A glutamate on an exposed strand gave this site its character, offering a binder both a charged side chain and a stretch of backbone for hydrogen bonding. Around it lay a helix and some loops, one carrying a second glutamate. The target was a DUF4252 domain-containing protein from Flavobacteriaceae, and the binder was a nanobody. All the structures and binding effects I describe were predicted by computation, and none was measured in a laboratory.

The target sequence was: MKKIISLIAILFITINTTAQIKEVSIDSKKNTKKTVRISNINLLGNLIGQLNKESNKDFYSMSYKDFKNTDQSDIKTFAIGNKETVKQYRDIMLTMILNKTNEKTIELEGNTISFKRKSNSIETLITNKDGKTSKMKWITKKHINILFPANKLN

The nanobody began as: QVQLVETGGGLVQTGGSLRLSCKASGRTSSIISMGWFRQAPGKERDFVAKISRGGGSTTYADSVKGRFTISRDNASNMVYLLMNNLKPEDTAVYYCAARTNPLGLGYDASDYNYWGQGTQVTVSS

Predicted starting complex, target first:
């Protein structure tokens, strides 16, 4: 009897009340990289953000629907780094909101990530090594705390 | 809380090769990326190459592209700079650098908060 669990999704543990079906890849004949969903926000069928962790490695990434190039198929992902780097990523956005800082630019794993603040919201522009850009939808302080849950990261 | 030590500098003839090594120790889990800079007499530290923590992203200054290769060994916390086809213009003190803060793009020396003591590379005619 074989149980084949797709690499697509790991049962996510989210701060919001929505439970999702967990998928765990066990099939060694497919992609060997396995990811676990840490958190997500979906609005009206659009992935606003999803924090992922590799199941066997202290390595995190962010998945999102690209709100710059609005074709219907594009979920984009960028690497962040280890848990310490994820906390720095979160804190940069929170500090921008607290201090009313308008813009910050960071570089992680070869991607340029540009934050813009309006009021209590952050817009994120991602430029990959090839110079191609994509954008996350504006997220509020509340969304940041959902995507980067203290109980999973601290 | 990160310490960096460079080795591998020296005197080499034009067209020659050297490999620089940088050992990172201390709180190496806080390192986001590492790079090499060089400083010729009377000049500022210039960007040479950088490598992401994961090792999947490398970037080079235009003046060294195709001649220099940055690499890393995550198991040993080593970063290397292989320098081929060396020219007199490559003569400088070479510094290994690390950053633990993602702010900035990693091209400026000010983006890096940990530095080695430097190793001299001299390329003779």
């Amino acid at each position: 009897m074989k149980k084949i669990i797709s690499l697509i999704a790991i049962l996510f543990i989210t701060i919001n009340t929505t439970a999702q079906i967990k998928e765990v890849s066990i099939d060694s004949k497919k992609n060997t990289k396995k990811t676990v969903r840490i958190s997500n926000i979906n609005l009206l069928g659009n992935l606003i953000g999803q924090l992922n962790k590799e199941s066997n490695k202290d390595f995190y990434s962010m998945s999102y629907k690209d709100f710059k190039n609005t074709d219907q198929s594009d979920i984009k992902t960028f690497a962040i780094g280890n848990k310490e780097t994820v906390k720095q990523y979160r804190d940069i956005m929170l500090t921008m909101i607290l201090n009313k800082t308008n813009e910050k630019t960071i570089e992680l794993e070869g991607n340029t990530i540009s934050f813009k603040r309006k009021s209590n919201s952050i817009e994120t522009l991602i430029t990959n090594k090839d110079g191609k850009t994509s954008k996350m939808k504006w997220i509020t302080k509340k969304h940041i705390n959902i995507l980067f849950p203290a109980n999973k990261l601290n | 809380q990160v310490q960096l030590v460079e080795t591998g500098g020296g005197l080499v003839q034009t067209g020659g090769s050297l490999r620089l090594s940088c050992k990172a120790s201390g709180r190496t889990s806080s390192i986001i990326s590492m790079g090499w800079f060089r400083q010729a007499p009377g000049k500022e530290r210039d960007f040479v190459a950088k490598i992401s923590r994961g090792g999947g992203s490398t970037t080079y200054a235009d003046s060294v592209k195709g001649r220099f290769t940055i690499s890393r060994d995550n198991a040993s916390n080593m970063v290397y700079l292989l320098m081929n086809n060396l020219k007199p213009e490559d003569t400088a003190v070479y510094y290994c650098a690390a950053r633990t803060n993602p702010l900035g793009l990693g091209y400026d020396a000010s983006d890096y908060n940990y530095w080695g003591q430097g190793t001299q590379v001299t390329v003779s005619s």

I number residues sequentially along each chain, without an antibody numbering scheme. The strand glutamate was the target's Glu107, and it formed salt bridges with the binder's Lys50 in CDR2 and Arg99 in CDR3. Further along CDR3, Pro102 and Gly104 paired backbone to backbone with that strand. CDR2 met the loop glutamate, Glu109, while CDR1 reached the target's Asn82 and Thr85. Each mutant was compared with the best design up to that point, which I call the parent.

We begin in CDR1 with p.Ile32Val, which was predicted to leave binding about the same. The isoleucine had rested against Thr85 in the target's helix. Valine, one carbon shorter, only grazed Thr85, Gln88, Glu107 and Leu108. That extra bit of packing apparently counted for little, and the parent was kept.

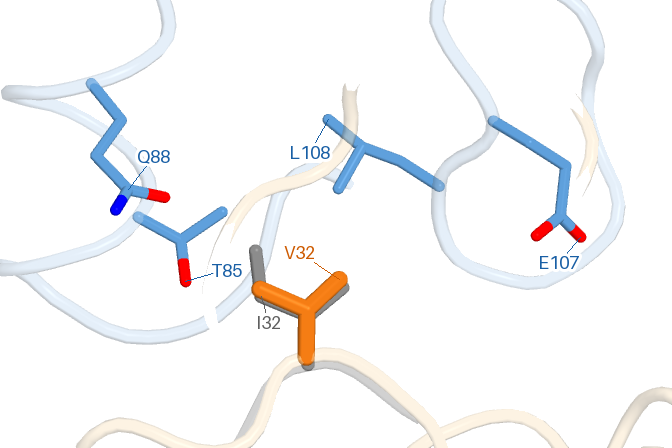
The p.Ile32Val substitution near target Thr85, Gln88, Glu107 and Leu108, with the old side chain in gray, the new one in orange and target residues in blue. Only one of the repeated predictions is pictured each time, with dashes for its possible hydrogen bonds; a bond that most other predictions lack is treated as absent in the text.

In CDR3, p.Thr100Tyr was predicted to weaken binding greatly. Both residues made the same backbone hydrogen bond to the target's Gln88, so the contacts did not explain the result. Perhaps the small, branched threonine supported the loop's shape in a way that an aromatic ring could not. Thr100 stayed.

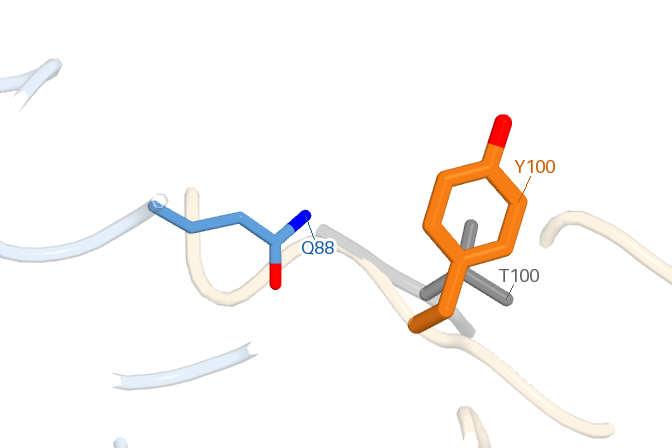
The p.Thr100Tyr substitution beside target Gln88.

For p.Gly54Ser, in CDR2, the predicted effect was positive. Glycine had reached the target's Glu109 through a backbone hydrogen bond alone. Serine kept that bond and added another to the same glutamate. A hydroxyl on a short side chain is a good donor to a carboxylate and needs little room, which plausibly accounted for the gain. This mutant became the parent.

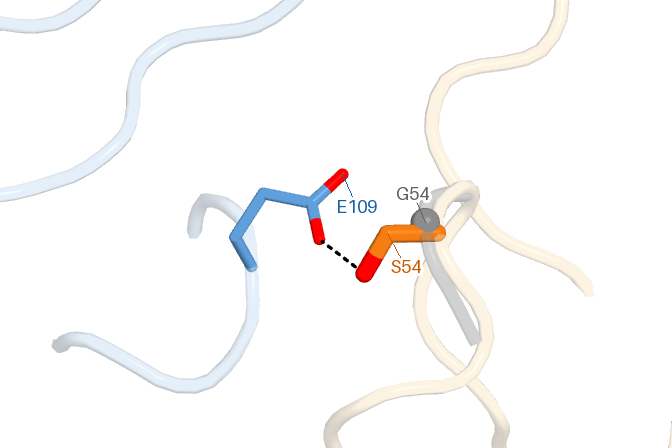
The p.Gly54Ser substitution beside target Glu109.

Back in CDR1, p.Ile32Trp was far inferior by the score. In the new parent, Ile32 made only glancing contacts. Tryptophan pressed against the target's Thr85, Gln88, Ile106 and Leu108 and hydrogen-bonded to the backbone of Glu107, while the binder's Leu103 gained contact with target Lys104.

But look at what happened elsewhere. The binder's Arg27 lost its salt bridge to Glu84, Ser30 lost its hydrogen bond to the same residue, and Gly56 lost its backbone bond to Lys129. My reading is that the large ring made room for itself by shifting the binder, so a well-packed side chain came at the expense of the wider interface. Ile32 was retained.

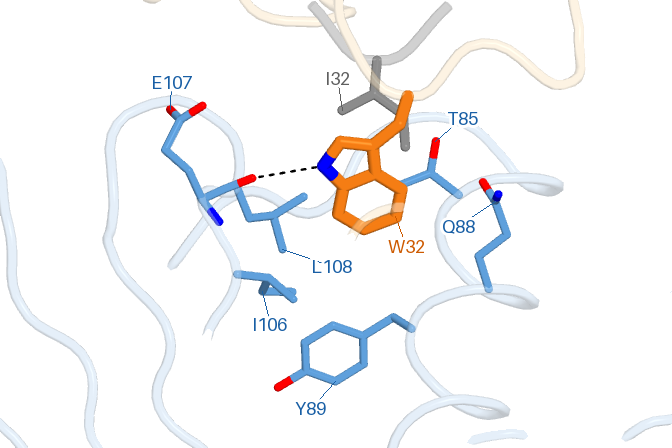
The p.Ile32Trp substitution among target Thr85, Gln88, Tyr89, Ile106, Glu107 and Leu108.

Next came p.Ser57Lys in CDR2, which was expected to hurt binding. The serine had sat loosely near the target's Glu109, Gly110 and Lys129. Lysine lay against Gly110 but formed no salt bridge with Glu109, and two binder hydrogen bonds disappeared, from Ser52 to Glu109 and from Gly56 to Lys129. A positive charge may have been unwelcome so near the target's own lysine. The parent stood.

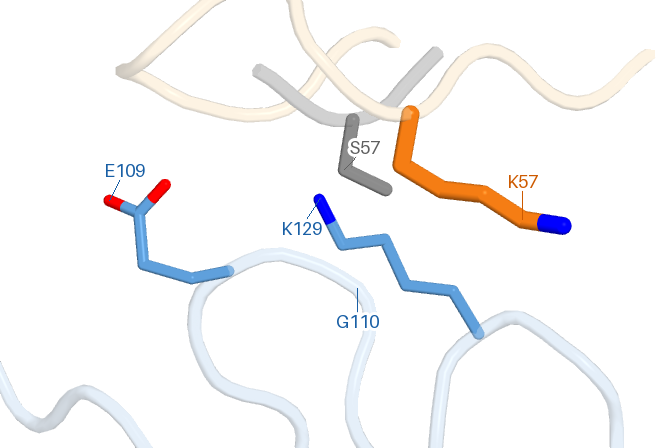
The p.Ser57Lys substitution near target Glu109, Gly110 and Lys129.

At the same position, p.Ser57Asn had essentially no predicted effect. Asparagine fitted more closely than serine, contacting the target's Glu109 and Gly110 and hydrogen-bonding to the backbone of Glu109. The bond from binder Gly56 to Lys129 was lost again, so gain and loss may have cancelled. The substitution was not carried forward.

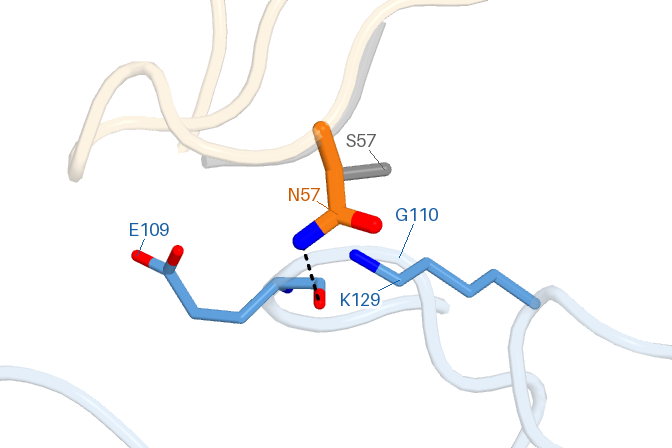
The p.Ser57Asn substitution near target Glu109, Gly110 and Lys129.

With p.Ser57Tyr, the mutant was about level with the parent by the score. The ring covered the target's Glu109, Gly110 and Lys129, which serine had only brushed, but the binder gave up its bonds from Ser30 to Glu84 and from Gly56 to Lys129. Serine remained.

Notice that all three replacements lost the Gly56 bond, so that loss alone could not explain the lysine result. Nor could size, since tyrosine was tolerated. Lysine stood apart in carrying a charge and in breaking the bond between Ser52 and Glu109.

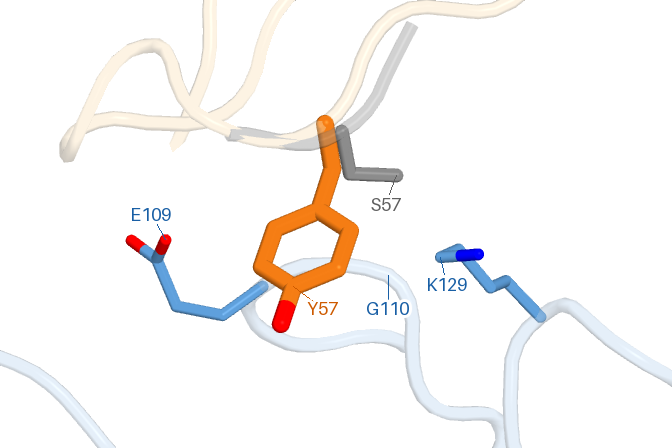
The p.Ser57Tyr substitution near target Glu109, Gly110 and Lys129.

The substitution p.Ser54Lys was predicted to impair binding severely. Serine had made two hydrogen bonds to the target's Glu109, whereas the lysine mutant could not be placed on the target with any confidence. You might have expected a lysine to suit a glutamate. With glycine workable here and serine better, I infer that the space was too tight for a long side chain, though there was no reliable structure to confirm it. Ser54 was kept.

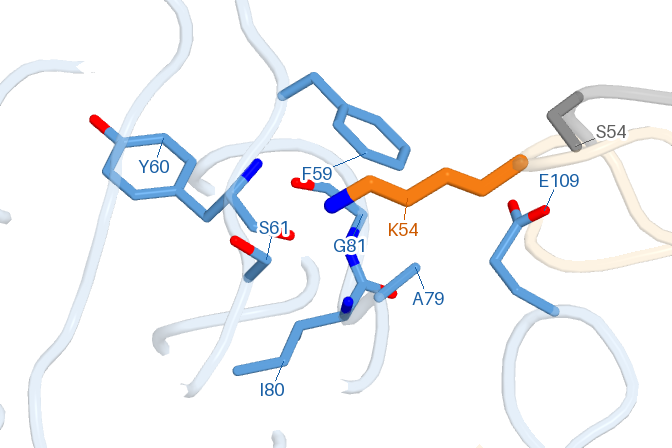
The p.Ser54Lys mutant laid onto the parent's pose, with target Phe59, Tyr60, Ser61, Ala79, Ile80, Gly81 and Glu109.

Two residues along, p.Gly56Ser was expected neither to help nor to hurt. The glycine's backbone bond to the target's Lys129 gave way to a faint contact between serine and Glu109, and the binder's Ser30 let go of Glu84. That both bonds could go at no evident cost suggested they were peripheral. The parent did not change.

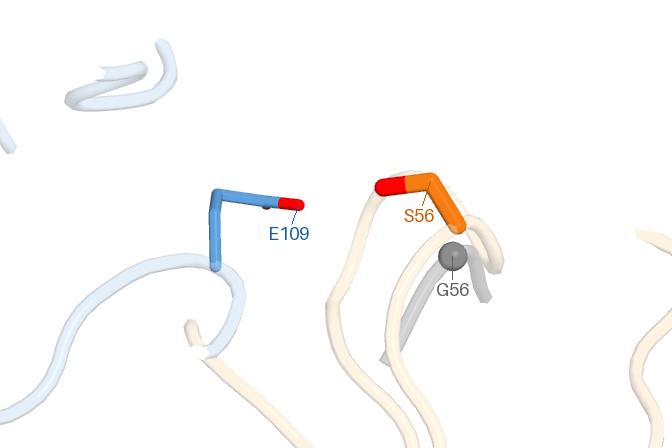
The p.Gly56Ser substitution near target Glu109.

Turning to CDR3, the predicted effect of p.Arg99Tyr was strongly negative. Arginine had held the target's Glu107 in two ways, through a salt bridge to its side chain and a hydrogen bond to its backbone. With tyrosine, no dependable binding arrangement emerged. It has neither the charge nor the multiple donors of a guanidinium group, and losing that double hold was the likely cause. Arg99 stayed in place.

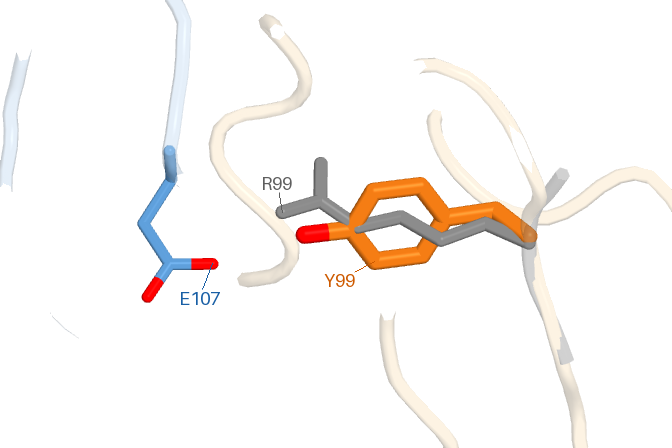
The p.Arg99Tyr mutant laid onto the parent's pose, with target Glu107.

In CDR2, p.Ser52Arg was expected to hurt binding badly. The serine had nestled against the target's Glu109 and hydrogen-bonded to it, while the arginine mutant's position on the target was left uncertain. As at position 54, a long, basic residue probably could not fit where a small hydroxyl had served, however attractive the nearby acids. The serine was retained.

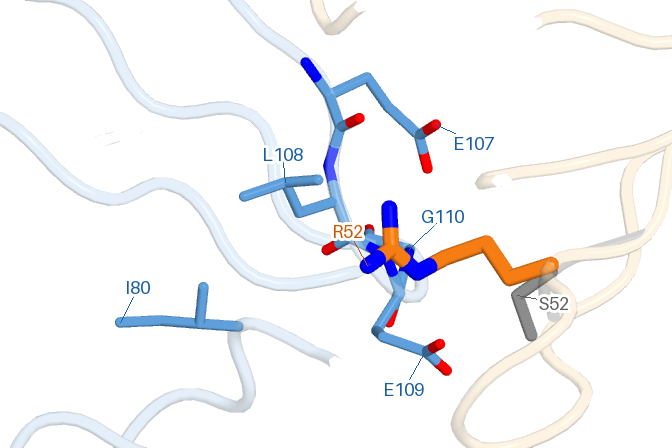
The p.Ser52Arg mutant laid onto the parent's pose, with target Ile80, Glu107, Leu108, Glu109 and Gly110.

Predicted binding hardly moved with p.Ser29Gly in CDR1. This residue bonded to the target's Asn82 through its backbone, and glycine did so just as serine had. The side chain seemed dispensable, but removing it offered no advantage, and the parent was kept.

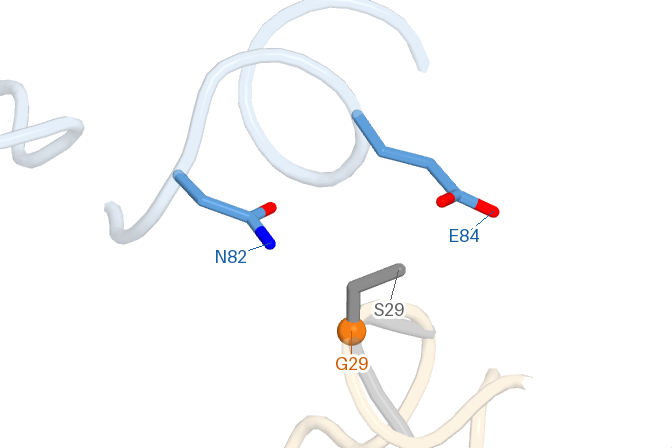
The p.Ser29Gly substitution near target Asn82 and Glu84.

The CDR3 mutant p.Gly104Leu was neither superior nor inferior by the score. Glycine had paired with the backbone of the target's Thr105 and Glu107, whereas leucine found no stable contact. The binder also lost the bond from Ser30 to Glu84 and the packing of Leu105 on Thr112. In exchange, its Ser29 bonded to Glu84, Ile32 met Leu108, and Leu103 met target Lys104. The interface seemed able to resettle without the glycine's bonds, but with no net gain Gly104 stayed.

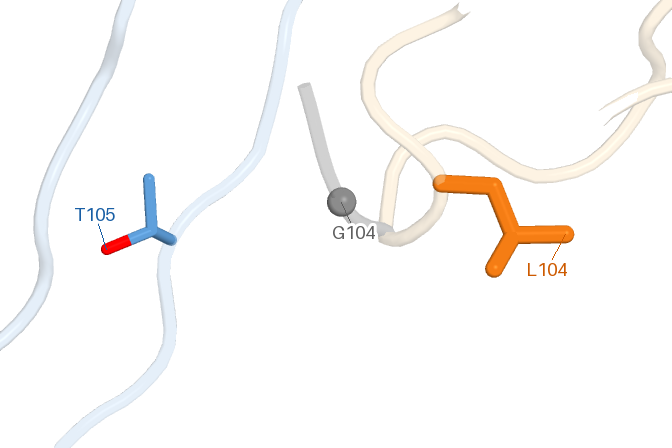
The p.Gly104Leu substitution near target Thr105.

Nearby in CDR3, p.Asn101Thr was predicted to strengthen binding. Asparagine and threonine alike made only marginal contact with the target's Gln88. Elsewhere, the binder's Ser54 gained packing against Phe59, while Ser30 lost its bond to Glu84, Gly104 its backbone bond to Thr105, and Leu105 its contact with Thr112. These changes gave no clear explanation, although a branched threonine might have steadied the loop just before Pro102. This mutant became the parent.

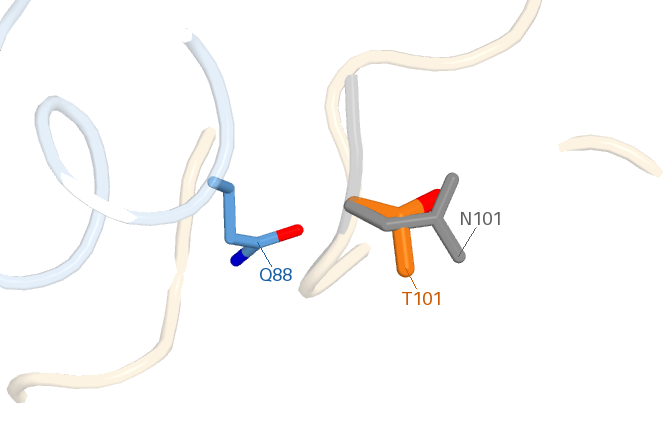
The p.Asn101Thr substitution near target Gln88.

On that background, p.Gly104Asn made no appreciable difference to predicted binding. By now the glycine only skimmed the target's Thr105, Ile106 and Glu107, and asparagine merely brushed Glu107. The binder's Ser29 gained a bond to Glu84, and Arg53 gained contact with Asn82 and a backbone bond to Glu109, but Pro102 lost its packing on Gln88 and Ile92. As with leucine, contacts seemed to be traded evenly, and the parent was retained.

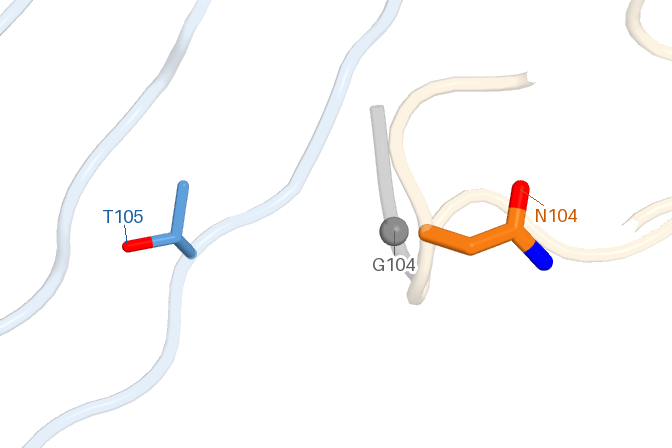
The p.Gly104Asn substitution near target Thr105.

The best design overall was therefore p.Gly54Ser/p.Asn101Thr. It was far superior to the starting nanobody by the score, and its interface was predicted with confidence.

Its sequence was: QVQLVETGGGLVQTGGSLRLSCKASGRTSSIISMGWFRQAPGKERDFVAKISRSGGSTTYADSVKGRFTISRDNASNMVYLLMNNLKPEDTAVYYCAARTTPLGLGYDASDYNYWGQGTQVTVSS

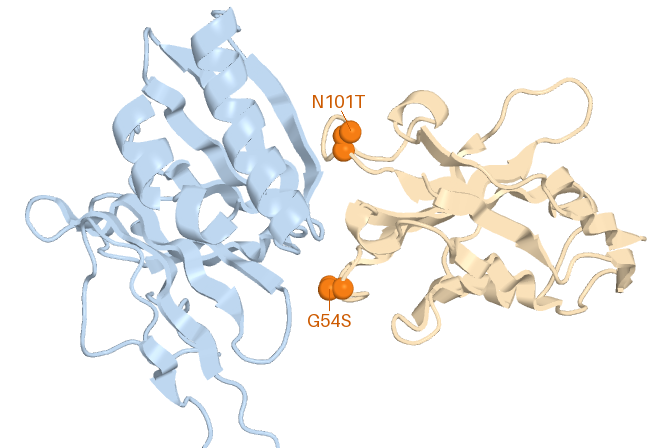
The whole final complex, with the target in pale blue, the binder in pale orange and the side chains that differ from the start as orange spheres.

So what did this target want? The predictions favored a binder built around its two glutamates: arginine at binder position 99 to hold both the side chain and backbone of Glu107, and small hydroxyl residues at 52 and 54 to hydrogen-bond with Glu109. In CDR3 they favored threonine at 100 and 101, for reasons the contacts left open. Pro102 paired with the backbone of Glu107 and packed against Gln88, Ile92, Ile106 and Leu108, though it was never itself substituted. In CDR1, a medium-sized aliphatic residue suited position 32, and Arg27, also untested, supplied a salt bridge to Glu84.

Binder positions 29, 56 and 104 tolerated the replacements tried, and 57 accepted the uncharged ones. The predictions argued against long, basic side chains at 52, 54 and 57, despite the nearby acid, and against large aromatic rings at 32, 99 and 100. At this site they favored compact side chains that left the hold on both glutamates intact.